# An antibody Fv against a halobacterial output domain

A proline, preceded in its loop by two aspartates and a glycine, marks one end of this binding site; nonpolar helix side chains and a second loop supply much of the rest. The target is a halobacterial output domain-containing protein from Natronococcus, possibly a single domain of it.

Target: MSVSPPSDRLTPIDDAAGRTVYYDADRDTYHVWWTDDGPQSASTALVLAVGAVLETDPAELEALSRRVDPDALDALFSHWARHGLESGRVSFQFARCSVTGYASGEFRIELPDSD

Starting Fv: VH: EVKLEESGGGLVQPGGSMKLSCAASGFTFSVEQMDWVRQSPEKGLEWVAEINAPIFGGAIHYAESVKGRFTVSRDDSKSSVYLQMNSLRAEDTGIYYCSGYKLFYWGQGTLVTVSA VL: QVVLTQSPGIMSASPGEKVTITCSASSSVKYMYWFQQKPGTSPKLWIYSTSRLASGVPARFRGSGSGTSYSLTISRMEAEDAATYYCQQNSELPVTFGGGTKLEIK

Computed backbone of the complex, before any changes:
Amino acid sequence: MSVSPPSDRLTPIDDAAGRTVYYDADRDTYHVWWTDDGPQSASTALVLAVGAVLETDPAELEALSRRVDPDALDALFSHWARHGLESGRVSFQFARCSVTGYASGEFRIELPDSD
Amino acid sequence: EVKLEESGGGLVQPGGSMKLSCAASGFTFSVEQMDWVRQSPEKGLEWVAEINAPIFGGAIHYAESVKGRFTVSRDDSKSSVYLQMNSLRAEDTGIYYCSGYKLFYWGQGTLVTVSA
Amino acid sequence: QVVLTQSPGIMSASPGEKVTITCSASSSVKYMYWFQQKPGTSPKLWIYSTSRLASGVPARFRGSGSGTSYSLTISRMEAEDAATYYCQQNSELPVTFGGGTKLEIK
Repeated sequence: MSVSPPSDRLTPIDDAAGRTVYYDADRDTYHVWWTDDGPQSASTALVLAVGAVLETDPAELEALSRRVDPDALDALFSHWARHGLESGRVSFQFARCSVTGYASGEFRIELPDSD
Repeated sequence: EVKLEESGGGLVQPGGSMKLSCAASGFTFSVEQMDWVRQSPEKGLEWVAEINAPIFGGAIHYAESVKGRFTVSRDDSKSSVYLQMNSLRAEDTGIYYCSGYKLFYWGQGTLVTVSA
Repeated sequence: QVVLTQSPGIMSASPGEKVTITCSASSSVKYMYWFQQKPGTSPKLWIYSTSRLASGVPARFRGSGSGTSYSLTISRMEAEDAATYYCQQNSELPVTFGGGTKLEIK
């Protein structure tokens, strides 16, 4: 279940409603893992994680629904979890972050480059 | 420890109005859908309304039996959801539950009695 | 709207008996949810997403089914299992509930 990529540098930064957000200093990326073991949907887990990354109240973020259909995202993650799929991903922009969701239940979150 | 506490129920005459409140704690209210469900001996459990969090589009839906008469709303700064009930009818009598996480969590309910 | 028909409406079971409660949907749904309610209390989520037990639910409970046919099974009835059980779907609006099955202990 909680299988992370090998990294000596994953450090916890927040407890987003019972799911720890991790930071990978080598890649400057943030990670949270959703599992189908409770009431929280994948889209909720993502929104809480992005809020933690940006240190912003989730209510102040742009609406996720403007970027991706949250029900469709939830259905996709539930499908992956139910069937034990190991490959697959979806990528989109949300709240100025690059987000990639993986069949493992992982969301990878990257802040934009500071140009 | 999710807690949902309804209030505002009571006795009202047909055609009257009433506003129910639900105070929530123990979860991040601003990212969760909230629902109202009622229960009566005659009709059993009946879903009344849902209101999604703004970050997910804020969609609001009603049961056909209450559409046009009831208005659901939320105040995320107070972690509260409300049900304004107008033009009440005898068939609206029942225990009204506030529910969160798409019916995963329920309050204890507040009794609404519509009686001439 | 999706009509959920539960069977039986009322049943009794002795301690240790296997209990099966059914829920039939008028059209296909993706998942079934089950709630337990005891007199004077609010419904409690018991089984979600067809087969997943809610927190604190004893392992003797099982949910199963697909399409239009779903069931809740208790492998060995206990006195504390006496309650009314409701099925619920949210695959289509409006959200609908079954009429309930009252399970009594003999």

All structures and binding effects here are computed predictions rather than experimental measurements. Numbering runs sequentially along each chain. Each variant is built on and compared with the incumbent, the best design so far, and only a predicted gain is carried forward.

## The light chain and the Pro39 loop

The first variant combines heavy Y101D with light Y31F and Y48F. Heavy Tyr101 rests on target Pro39, light Tyr31 hydrogen-bonds to target Arg82, and light Tyr48 grazes target Asp36, Asp37 and Gly38. The result is a large predicted loss, with no reliable pose. Placing a carboxylate near an acidic loop may contribute, but the mutations are not separated.

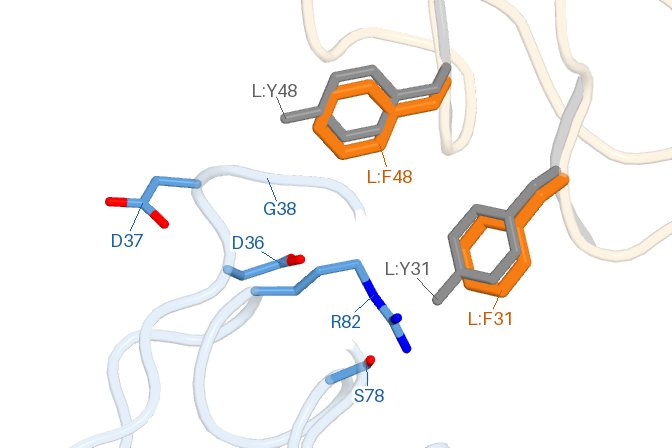
Light Y48F and Y31F with target Asp36, Asp37, Gly38, Ser78 and Arg82; old side chains are gray, new ones orange and target residues blue. Throughout, dashed lines are the polar contacts of just the one model drawn; the text counts only contacts that most of the models share.

Next come heavy S30R, heavy Y105W and light Y31L. Heavy Ser30 brushes target Asp57 and Ala59, heavy Tyr105 skims Pro39, and light Tyr31 bonds to Arg82. The set is predicted to be strongly deleterious. No dependable pose emerges; added bulk at the two heavy positions is one possible cause.

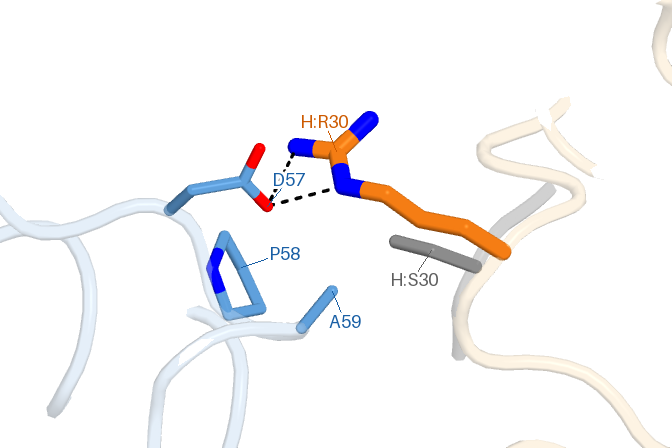
Heavy S30R with target Asp57, Pro58 and Ala59.

## CDR-H2, CDR-H1 and the target helices

Heavy F56Y, G57Y and Y101S alter two loops. Phe56 lies against target Ser43, Thr44, Val47, Leu64 and Pro70, the Gly57 backbone hydrogen-bonds to target Ser65, and Tyr101 meets Pro39. Together they are predicted to diminish binding sharply. The Fv cannot be placed with confidence, and this variant alone cannot apportion blame.

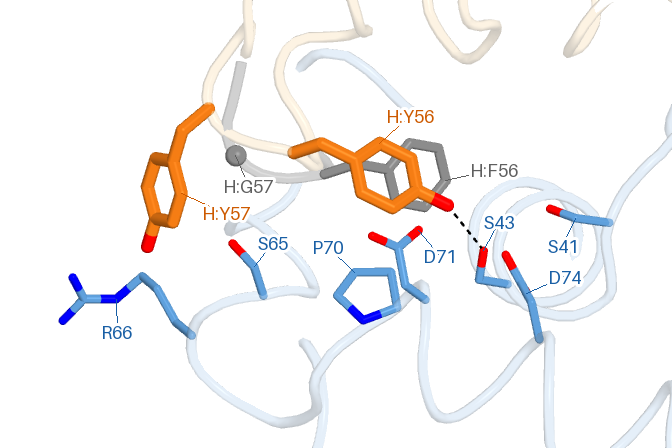
Heavy F56Y and G57Y with nearby target residues, including Ser43, Ser65 and Pro70.

Heavy F56Y by itself adds just a hydroxyl to the ring lying between target Val47 and Pro70. It is predicted to destabilize the complex severely, leaving the pose uncertain. This largely nonpolar pocket probably lacks room or a hydrogen-bonding partner for the hydroxyl.

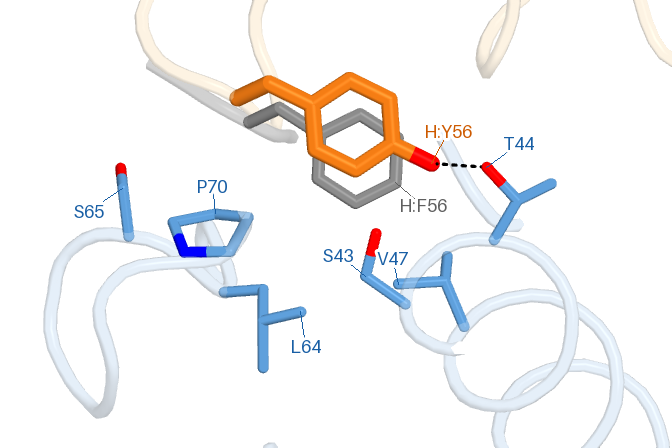
Heavy F56Y with target Ser43, Thr44, Val47, Leu64, Ser65 and Pro70.

Heavy S30R returns alongside heavy V31N and Y101F. Ser30 borders target Asp57, Val31 nestles against Thr44, Leu48 and Pro58, and Tyr101 touches Pro39. A large predicted loss follows, without a trustworthy pose. A polar amide may be ill suited to the nonpolar surroundings of Val31, although it is not tested alone.

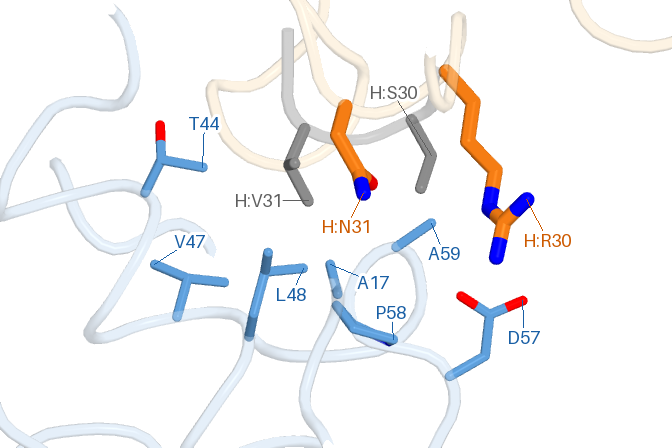
Heavy V31N and S30R with target residues including Thr44, Leu48, Asp57 and Pro58.

Heavy G57F puts a ring on the residue whose backbone bonds to target Ser65. This is predicted to be highly deleterious, and no clear binding mode remains. Glycine may permit a close approach or a backbone conformation that phenylalanine cannot.

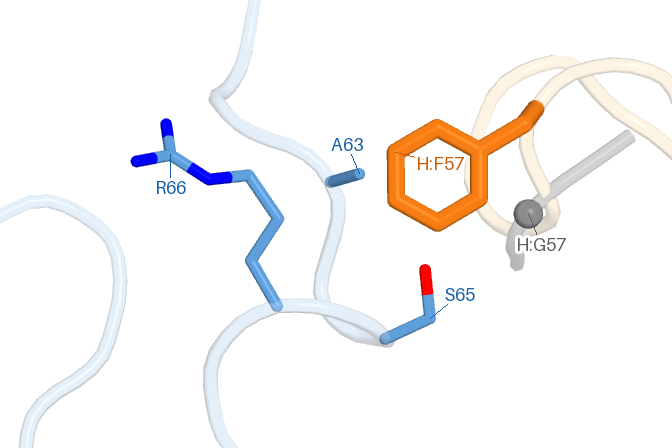
Heavy G57F, overlaid on the earlier design's pose, with target Ala63, Ser65 and Arg66.

Heavy S30F replaces the serine lightly touching target Asp57 and Ala59. The mutation is predicted to diminish binding greatly. With no convincing pose, crowding is only an inference, but a light contact evidently need not mean spare room.

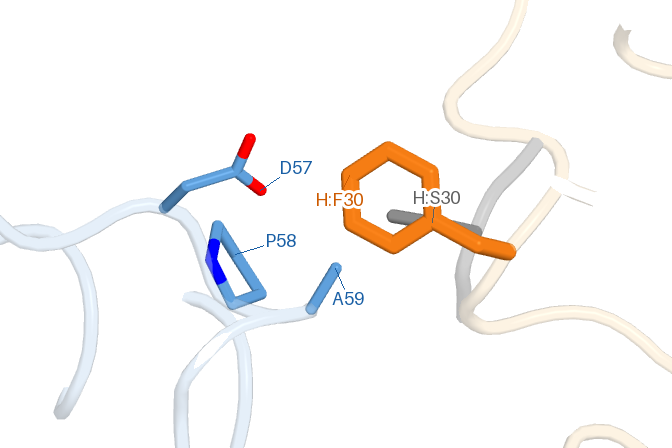
Heavy S30F with target Asp57, Pro58 and Ala59.

Heavy I55L changes a residue that contacts target Val47, Leu61 and Ala63 and shares a backbone hydrogen bond with Leu64. The swap brings a large predicted loss and an unresolved pose. Leucine is the same size but branches farther from the backbone, so shape likely matters here; branching at the beta carbon also favors an extended backbone.

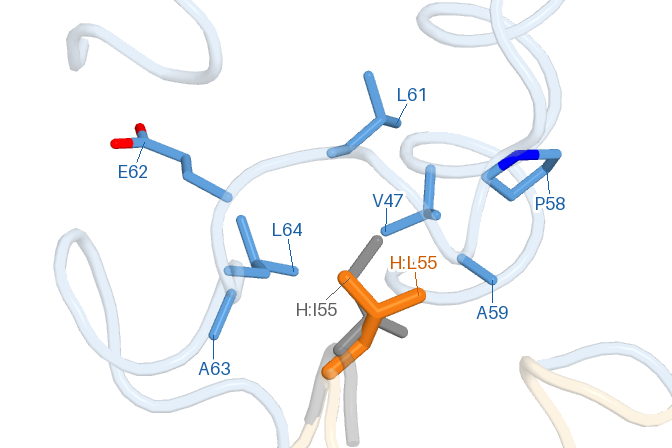
Heavy I55L with target residues including Val47, Leu61, Ala63 and Leu64.

## CDR-H3 and the heavy-chain pockets

Heavy Y105A removes a ring that only skims target Pro39. The change is predicted to be neutral, and the incumbent stays. Alanine makes no persistent target contact, suggesting that the ring contributes little.

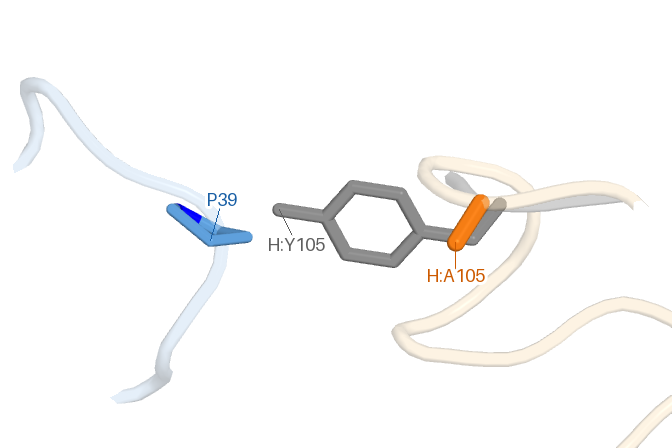
Heavy Y105A with target Pro39.

Heavy F56W enlarges the aromatic group among target Ser43, Thr44, Val47, Leu64 and Pro70. It is predicted to destabilize the complex badly, and no reliable placement is found. Taken with F56Y, this suggests a pocket closely fitted to phenylalanine.

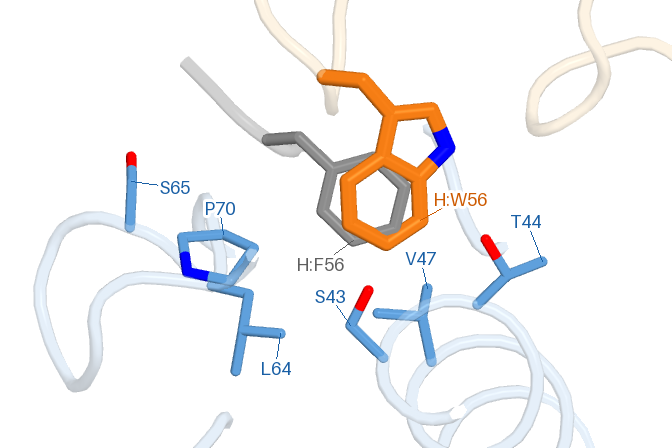
Heavy F56W with target Ser43, Thr44, Val47, Leu64, Ser65 and Pro70.

Another variant joins heavy S30E, F104Y and Y105G. Ser30 sits beside target Asp57, while Phe104 presses on Pro39 and Tyr105 grazes it. The trio is predicted to be strongly deleterious, with the pose in doubt. Glutamate could repel Asp57, but every replacement at position 30 is larger than serine, so size is the common suspect.

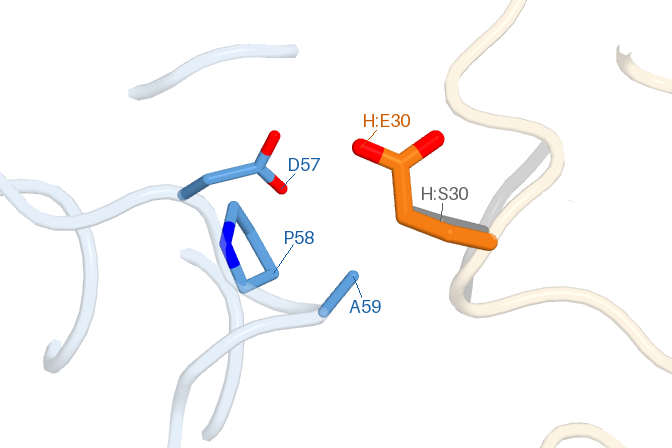
Heavy S30E with target Asp57, Pro58 and Ala59.

Heavy I55L reappears with heavy Y101K and F104G. Ile55 contacts target Val47, Leu61 and Ala63, and both aromatics lean on Pro39. The predicted loss is large, and no credible pose results. I55L alone is enough for such a loss, so little can be concluded about its companions.

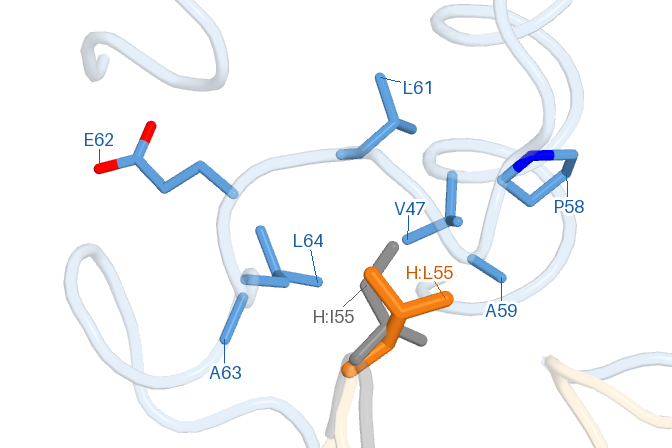
Heavy I55L with target Val47 and residues from Pro58 to Leu64.

## Leu48, Val47 and the flanking loops

Heavy T28Y and G57N are paired with light R52N. Heavy Thr28 touches target Leu48, heavy Gly57 bonds to Ser65, and light Arg52 forms both a salt bridge and a hydrogen bond with target Asp36. The combination is predicted to diminish binding steeply. No firm pose is obtained; losing the charge pair, replacing the glycine or crowding Leu48 could each contribute.

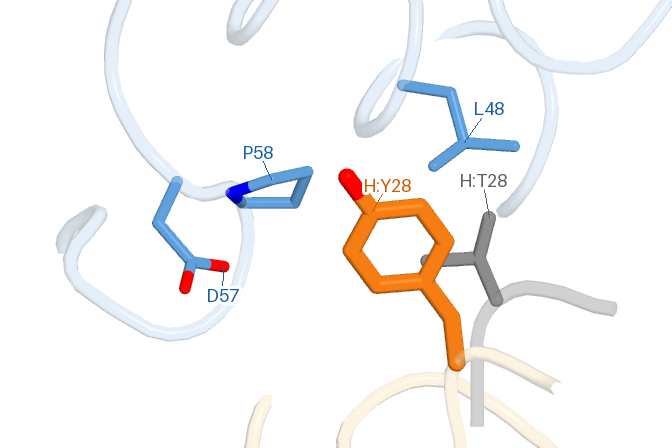
Heavy T28Y with target Leu48, Asp57 and Pro58.

Heavy T28V exchanges a hydroxyl for a methyl on the residue touching target Leu48. It is predicted to be beneficial, and this variant becomes the incumbent. Val28 keeps the contact, probably offering leucine a more hydrophobic partner of nearly the same shape.

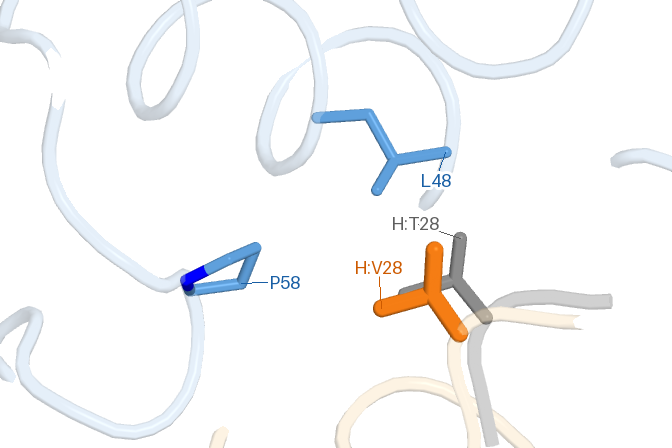
Heavy T28V with target Leu48 and Pro58.

Onto that design go heavy I55V, heavy Y101K and light E92K. Heavy Ile55 contacts target Val47, Leu61 and Ala63, with backbone bonds to Leu64 and now Ser65. Heavy Tyr101 rests on Pro39, and light Glu92 has no lasting target contact. The set is predicted to boost binding greatly and takes over as incumbent.

Heavy Val55 retains only the Val47 contact and the Leu64 bond, heavy Lys101 still meets Pro39, and light Lys92 makes no stable contact. Elsewhere, heavy Ser30 gains a hydrogen bond to target Asp57, heavy Asp76 reaches Ala59, and light Tyr48 settles against Pro39, while light Tyr31 loses its bond to Arg82. Valine preserves beta branching, and the lysines may complement this acidic target, but no single mutation can be credited.

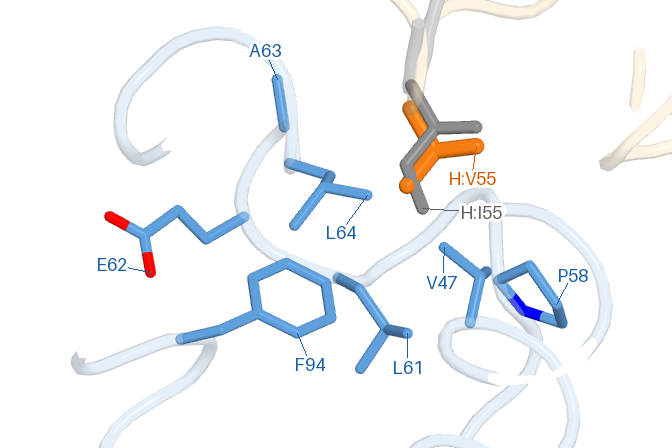
Heavy I55V with target residues including Val47, Leu61, Ala63 and Leu64.

## The whole interface

The best design carries heavy T28V, I55V and Y101K with light E92K. It has a confidently modelled interface and a large predicted gain over the start.

Final Fv: VH: EVKLEESGGGLVQPGGSMKLSCAASGFVFSVEQMDWVRQSPEKGLEWVAEINAPVFGGAIHYAESVKGRFTVSRDDSKSSVYLQMNSLRAEDTGIYYCSGKKLFYWGQGTLVTVSA VL: QVVLTQSPGIMSASPGEKVTITCSASSSVKYMYWFQQKPGTSPKLWIYSTSRLASGVPARFRGSGSGTSYSLTISRMEAEDAATYYCQQNSKLPVTFGGGTKLEIK

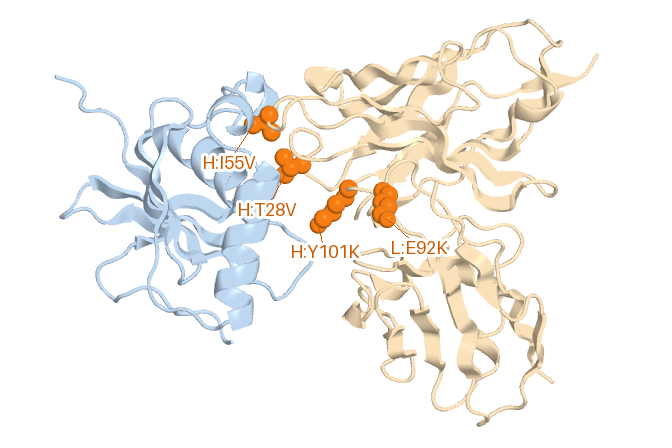
The final complex, with the target pale blue, the binder pale orange and side chains that differ from the start as orange spheres.

The predictions favor compact hydrophobic residues against the target's Val47 and Leu48: valine at heavy 28 and 31, a beta-branched residue at heavy 55, and phenylalanine at heavy 56. They favor keeping heavy Gly57 by target Ser65 and a small hydrogen-bonding serine at heavy 30 by Asp57. At the other end, heavy Phe104, heavy Lys101 and light Tyr48 meet target Pro39 while light Arg52 pairs with Asp36, though none is tested individually. The heavy Tyr105 ring appears dispensable. The predictions argue against leucine at heavy 55, tyrosine or tryptophan at heavy 56, and bulk at heavy 30 or 57.